# Fitting a nanobody to a helical patch on HigA

How do you cover a patch of leucine, isoleucine and phenylalanine while also accommodating the charged side chains and exposed backbone around it? That is the problem at this site on a bacterial HigA-family addiction module antidote protein. All structures and binding effects described here are computed, and none are measured.

Target sequence: MDNLKFTPVHPGEILLEDFLEPMGISQEQLAQDIAVSARRIGEVIRGKRPIAADLSLRLSRYFGLSERFWLNLQARYDLEVEKDRLAERLESEVKVRSIGQMAPMPA

Starting nanobody (VHH): QVQLQESGGGLVQPGGSLRLSCAASGFTSGISFYSWVRQAPGEGREWVSGILFGAKYKDYADSVKGRFTIARDNVKNTLYLLMDSLKSDDTAVYYCAKAKADPDFSDLSEYDSWGQGTQVTVSS

Structure prediction before any mutation:
């Protein structure tokens, strides 16, 4: 229950508040520097558009981060949002498959 | 290069609280990730908590989640670890560390700057 009181953090919010604002980089300058449209950057920052793999690569190169950094943030956001939507339905509707006895497959 | 100095450690009883500080000075280029890492006597180093440059994204090891809070004061260039509900298992030297621009948090060799550490002892 307490976890549901913490709003999932969209990667666009992290981009704005943890990177652009402290570094003094405008959205327009970022868009120009990484060769994407300012509209795309604006949509990401407003939480209207995910960070896809191509943008993740461009942002990671620009900021000197691992290439997976932004994709990992996006995946965490997507899972948190979906867990909120599903609430208790995931546990009630989806079985856990029992891992049966392993055949002697490795030799 | 950034220089890191921890303070705020000490002796505290179980259930007590401490606030650790890490003063950062010197020049840093690019993005900096900061973590608290601890080392208990006779043990390896254990990652405790990390915080991004802008202080919005934070994370914690399961062993401290709900009891420890990481924070950053950008005006003072100071990193904090607020430790509540301390247990004897929290006894360790606590280090402030800065990760490289492309860090692998599971590989502590990727950190390029370390403080000297501050001792936290939880004992009745």

Numbering runs sequentially along each chain and follows no antibody scheme. Replacements are always in the binder, and target residues are labelled as such.

## CDR2 and the hydrophobic patch

Step 1 makes A55T and Y57F in CDR2 and D102P in CDR3. The starting design has no reliable pose, so the old contacts are unknown. Predicted affinity rises sharply, and all three replacements carry forward. T55 now rests on target F19, F57 lies against target I14, F69 and L73, and P102 grazes target S66. Removing the tyrosine hydroxyl plausibly suits such oily surroundings, though the credit cannot be divided.

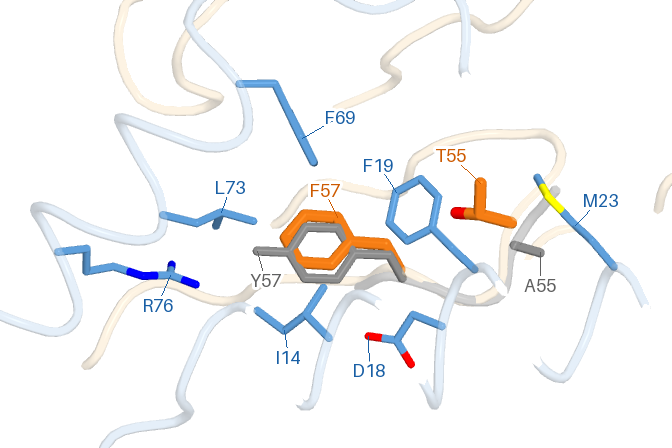
Y57F and A55T near target I14, F19, F69 and L73, with the old binder laid onto the new pose, old side chains gray, new ones orange and target residues blue. Throughout, dashed lines are the polar contacts of just the one model drawn; the text goes by what most predictions agree on, which may be fewer bonds.

Step 2 pairs L52Y with P102T. L52 sits against target F19 and L65, while P102 only brushes target S66. The variant is predicted to bind much more weakly and is dropped. No dependable pose emerges. Tyrosine may be too bulky for the leucine's space, or losing proline may loosen CDR3.

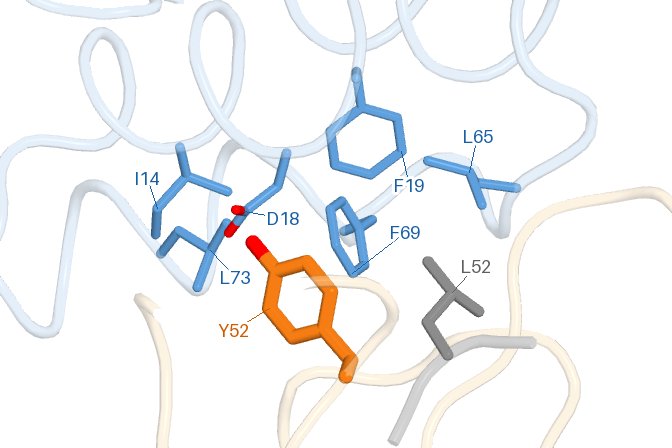
L52Y beside target F19, L65 and F69.

## The flanking loops and CDR2

Step 3 combines I31T in CDR1 with P103A and D104G in CDR3. I31 contacts target F63, P103 lies on target R68 and hydrogen-bonds through its backbone to target N72, and D104 skims that same asparagine. Predicted affinity increases, making this the best design so far.

T31 lightly touches target F63, G64 and L65, while A103 and G104 retain the earlier contacts. Elsewhere, binder F57 gains target F19, binder F105 gains target F69 and L73, and binder F33 loses target F69. The benefit may come from the loops settling differently over the patch.

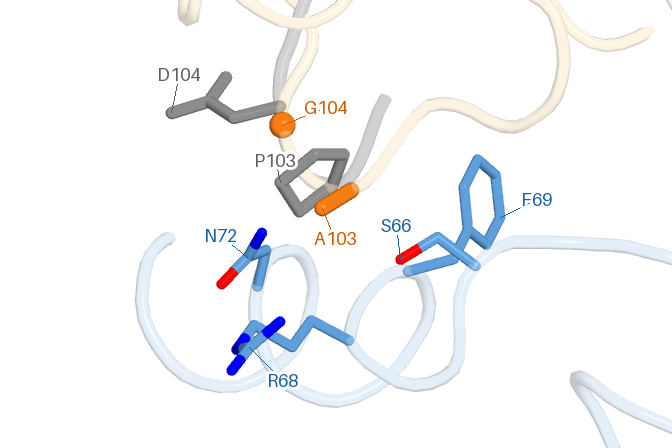
P103A and D104G with target S66, R68, F69 and N72.

Step 4 tries T55N and F57L. T55 touches target F19, and F57 spans target I14, F19, F69 and L73. Together they are predicted to destabilize the complex severely, so neither stays. The binder can no longer be placed reliably. Both replacements reduce nonpolar surface, which may leave the patch poorly covered.

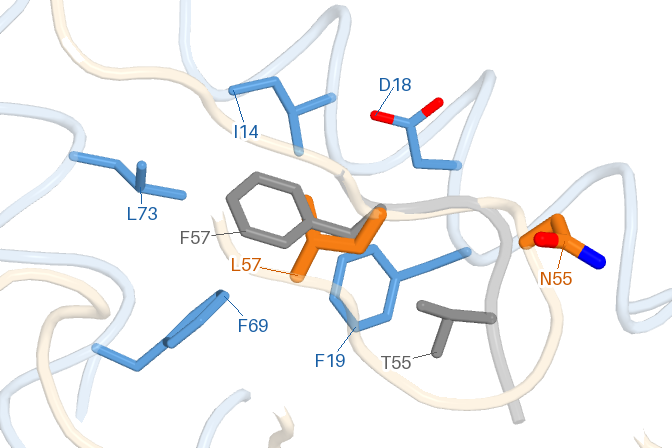
F57L and T55N laid onto the earlier design's pose, near target I14, F19, F69 and L73.

Step 5 couples F57L with A101N, replacing the same ring along with an alanine that rests on target S66. Predicted affinity falls steeply. L57 reaches target D18 and F69 but gives up target I14, F19 and L73, while N101 only grazes target G64, L65 and S66. Binder F105 also loses its packing, although binder F33 regains target F69. Leucine probably cannot span what the ring does.

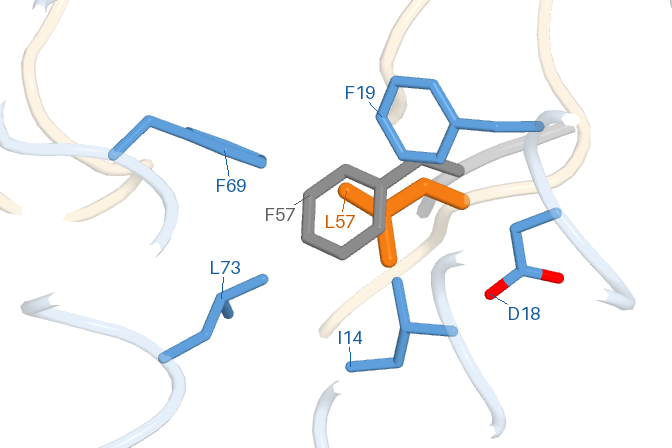
F57L among target I14, D18, F19, F69 and L73.

Step 6 introduces K56R, A101L and P102D. K56 lies against target D18 and P22, with a backbone-to-backbone hydrogen bond to the aspartate. A101 contacts target S66, and P102 skims target S66 and F69. This variant is predicted to bind more weakly, leaving the step 3 design in place.

R56 keeps the lysine's contacts and adds a hydrogen bond to the target E17 backbone. D102 hydrogen-bonds through its backbone to target S66, and L101 brushes target G64 and S66. These contacts do not explain the loss, though new hydrogen bonds need not repay the cost of displacing water.

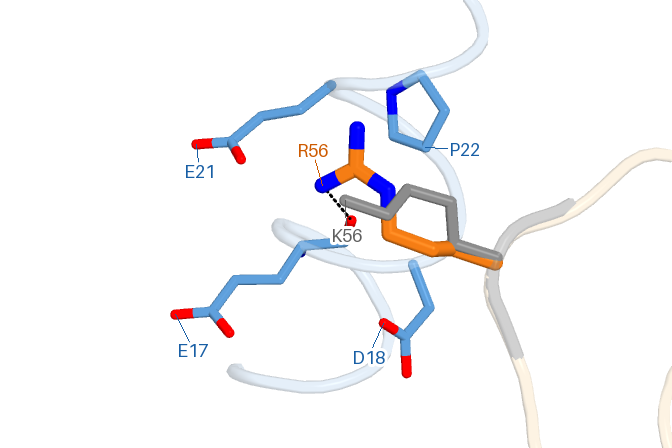
K56R alongside target E17, D18, E21 and P22.

## CDR3 and the polar rim

Step 7 makes G104D and F105V. G104 barely reaches target N72, whereas F105 lies on target F69 and L73. The pair is predicted to stabilize the complex, and both replacements are kept. The restored D104 still only skims target N72, V105 just touches target F69, and binder A101 now rests on target L65. Perhaps the smaller valine lets CDR3 sit more comfortably, but the contacts offer no clear explanation.

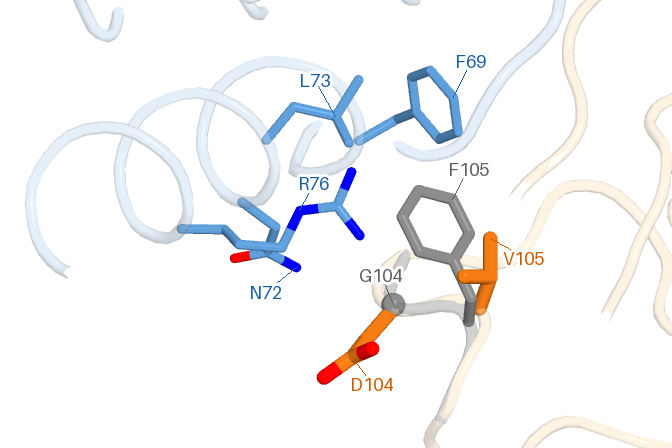
F105V and G104D near target F69, N72, L73 and R76.

Step 8 brings T31Y, K56V and A101N. In the best design so far, T31 hydrogen-bonds to the backbone of target F63 and G64. Both T31 and A101 touch target L65, and K56 holds target D18 and P22. Predicted affinity decreases, and the set is discarded.

Y31 covers target F63, G64 and L65 but hydrogen-bonds only to the first. N101 adds bonds to the backbone of target G64 and S66, while V56 keeps its packing without the backbone bond. Binder F57 gains target D18, and binder L52 loses target L65. The lost interactions may outweigh the new ones.

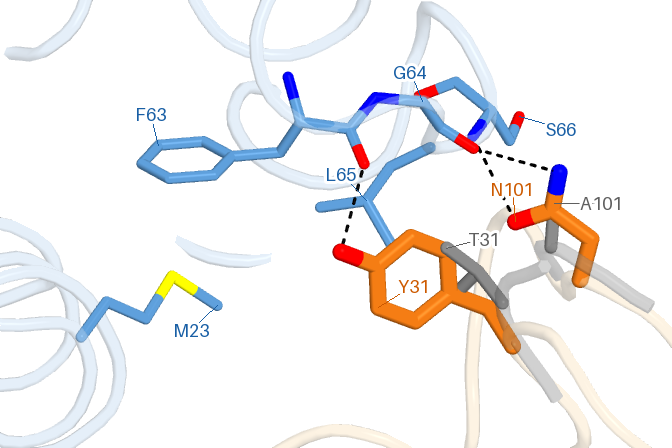
T31Y and A101N with target F63, G64, L65 and S66.

Step 9 tests D59L, A103F and D104N. D59, in CDR2, forms a salt bridge with target R76, A103 contacts target R68 and N72, and D104 grazes the latter. A large decrease in predicted affinity follows. L59 hardly touches target R76, F103 reproduces the alanine's contacts, and N104 has no stable partner. The lost charge pair is the likeliest cause, though it is not isolated.

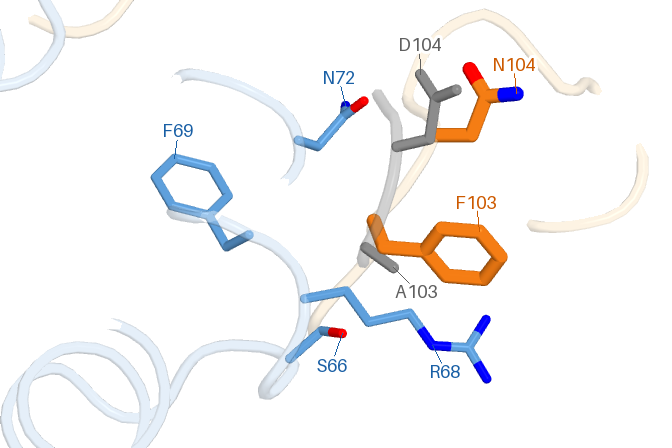
A103F and D104N beside target R68, F69 and N72.

## Along CDR2, from target F19 to target R76

Step 10 applies T31A, T55R and F57L to the step 7 design. T31 bonds to the backbone of target F63 and G64, T55 meets target F19, and F57 covers the hydrophobic patch. The result is predicted to bind far more weakly and has no trustworthy pose. Alanine lacks the hydroxyl, arginine brings charge to an oily surface, and leucine lacks the ring, so each could contribute.

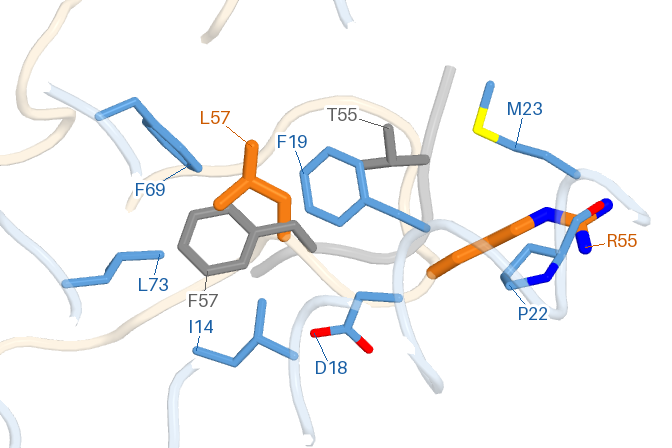
F57L and T55R laid onto the earlier design's pose, near target I14, F19, F69 and L73.

In step 11, L52D and D59I replace the leucine against target F19 and L65 and the aspartate paired with target R76. Predicted affinity falls a long way, and the binding geometry becomes uncertain. Net charge is unchanged, but the chemistry seems misplaced, with a carboxylate at a hydrophobic position and a hydrocarbon where the salt bridge was.

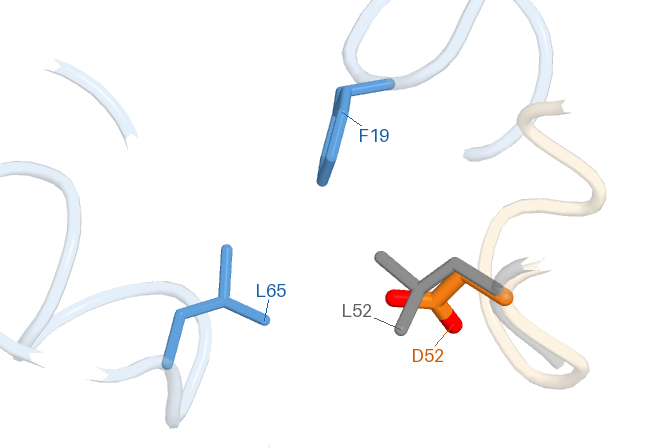
L52D laid onto the earlier design's pose, beside target F19 and L65.

Step 12 combines T31I, D59G and D104G. The old residues supply the bonds to target F63 and G64, the bridge to target R76 and a glancing touch on target N72, respectively. These replacements are predicted to destabilize the complex greatly. I31 only brushes target F63 and L65, G59 makes no lasting contact, and G104 still skims target N72. Binder framework residue K65 also leaves target F6. Since G104 appears in an earlier best design, the missing polar interactions at 31 and 59 are the stronger suspects.

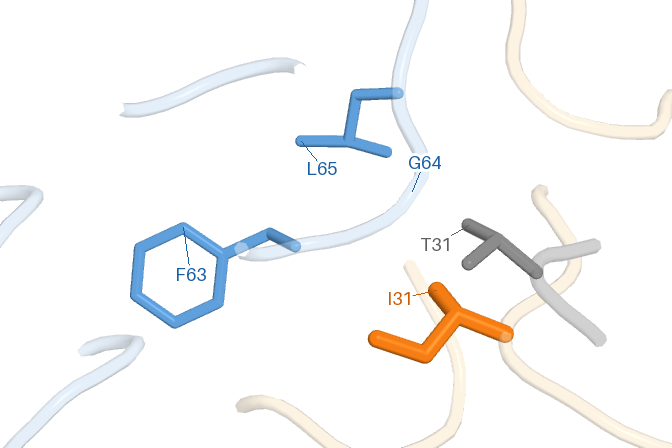
T31I with target F63, G64 and L65.

Step 13 makes K56V and D59N, where lysine contacts target D18 and P22 and aspartate pairs with target R76. Predicted affinity decreases sharply, with no convincing pose. Asparagine has nearly the shape of aspartate, and K56V accompanies a milder loss in step 8, which suggests that the charge at 59 matters.

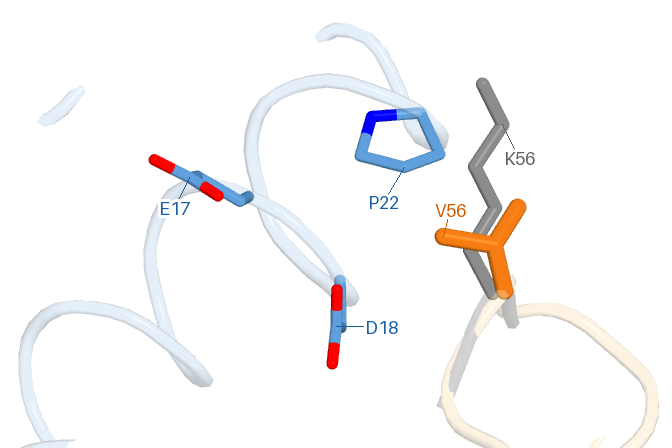
K56V near target E17, D18 and P22.

## CDR3 together with CDR2

Step 14 joins D59G to P102I and D104T. D59 supplies the salt bridge, P102 grazes target S66 and F69, and D104 skims target N72. The variant is predicted to bind much more weakly, and its contacts cannot be assigned. That fits the other replacements of D59, although a change in CDR3 shape could add to it.

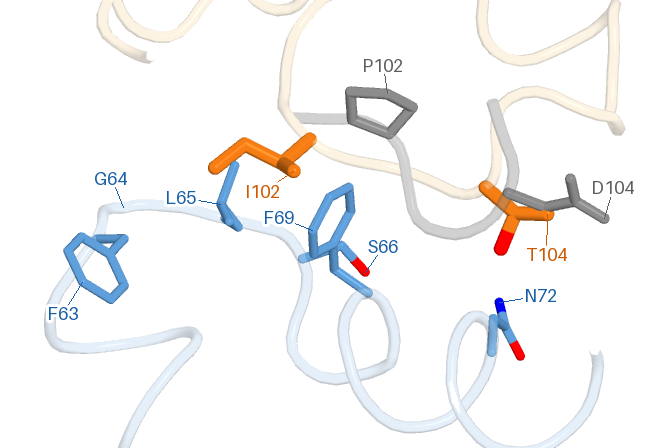
P102I and D104T laid onto the earlier design's pose, near target S66, F69 and N72.

Step 15 tries T55K, A101I and A103N, whose original side chains rest on target F19, L65 and R68, respectively. Predicted affinity falls heavily, and no reliable arrangement is found. Every new side chain is larger, so crowding is a reasonable guess.

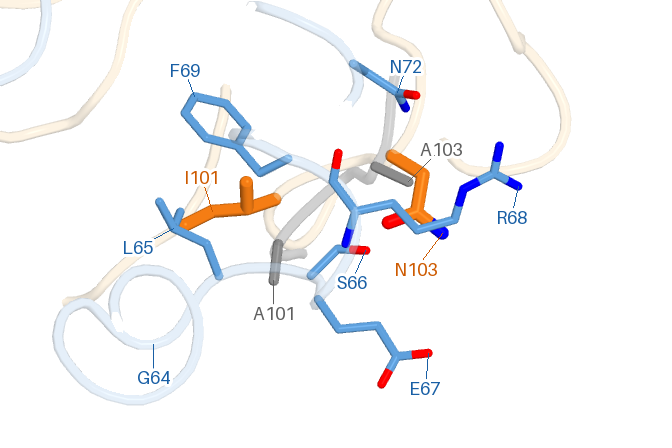
A103N and A101I laid onto the earlier design's pose, near target L65, S66, R68 and N72.

Step 16 pairs T55R with V105Q. T55 lies against target F19, and V105 lightly touches target F69. The combination is predicted to destabilize the complex strongly, leaving the pose unresolved. Long polar side chains probably suit these aromatic neighbours less well than compact ones do.

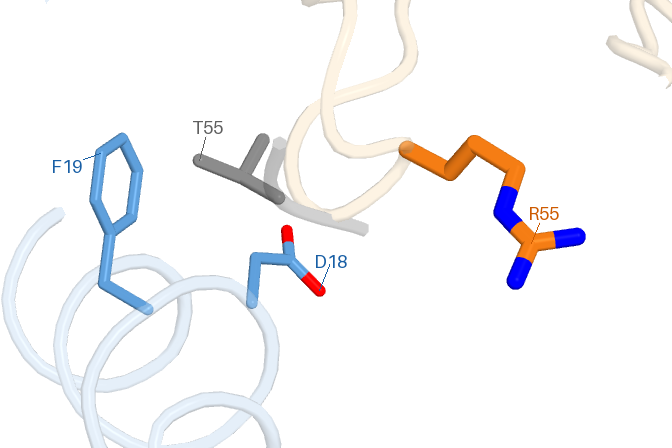
T55R laid onto the earlier design's pose, beside target D18 and F19.

Step 17 makes T55I and D104L, replacing the threonine on target F19 and the aspartate that brushes target N72. Predicted affinity decreases greatly. I55 still contacts target F19 and L104 gains target F69 and L73, but binder T31 loses its hydrogen bond to target F63. The added bulk may shift the binder, although the contacts do not fully account for so large a loss.

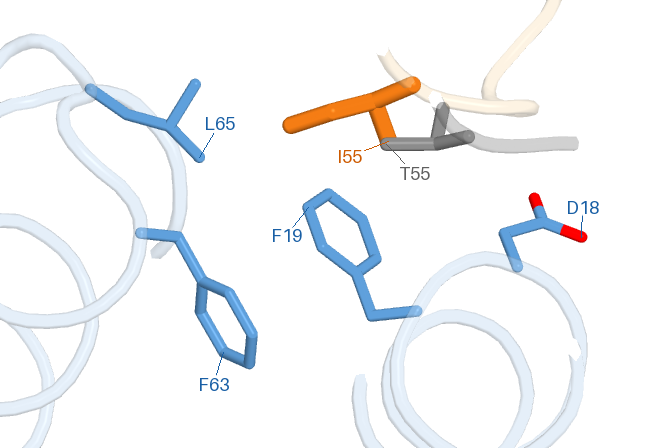
T55I with target D18, F19, F63 and L65.

## The whole interface

The best design overall comes from step 7. It differs from the start by I31T, A55T, Y57F, D102P, P103A and F105V and is predicted to bind far more tightly, with moderate confidence in the modelled interface.

Final sequence: QVQLQESGGGLVQPGGSLRLSCAASGFTSGTSFYSWVRQAPGEGREWVSGILFGTKFKDYADSVKGRFTIARDNVKNTLYLLMDSLKSDDTAVYYCAKAKAPADVSDLSEYDSWGQGTQVTVSS

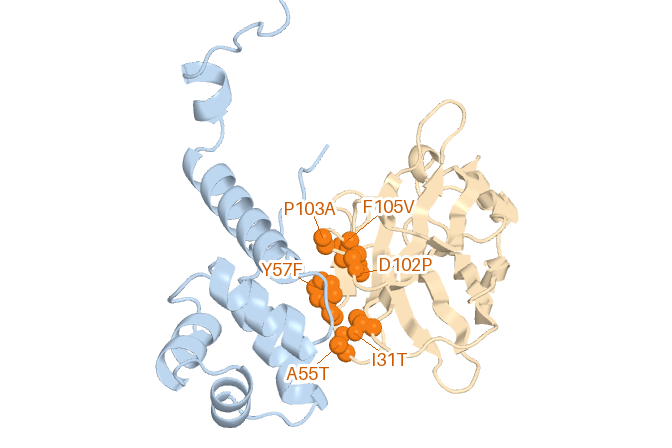
The whole final complex, with the target pale blue, the binder pale orange and side chains that differ from the start as orange spheres.

Every step changes several residues, so preferences at single positions remain inferences. The predictions favor an interface built around CDR2: phenylalanine at 57 across target I14, F19, F69 and L73, leucine at 52 against target F19 and L65, and a compact threonine at 55. Beside that core, they favor aspartate at 59 for target R76 and lysine at 56 with its backbone bonded to target D18.

On the flanks, they favor threonine at 31 to hydrogen-bond with the target backbone, and alanines at 101 and 103 against target L65 and R68. Binder P102, D104 and V105 touch little and may matter mainly for loop shape.

The predictions argue against removing the charge at 59, trading the ring at 57 for leucine, or putting bulky or charged residues at 52 and 55. Extra contact at the rim is no guarantee either, since several variants gain hydrogen bonds or packing there and still lose predicted affinity.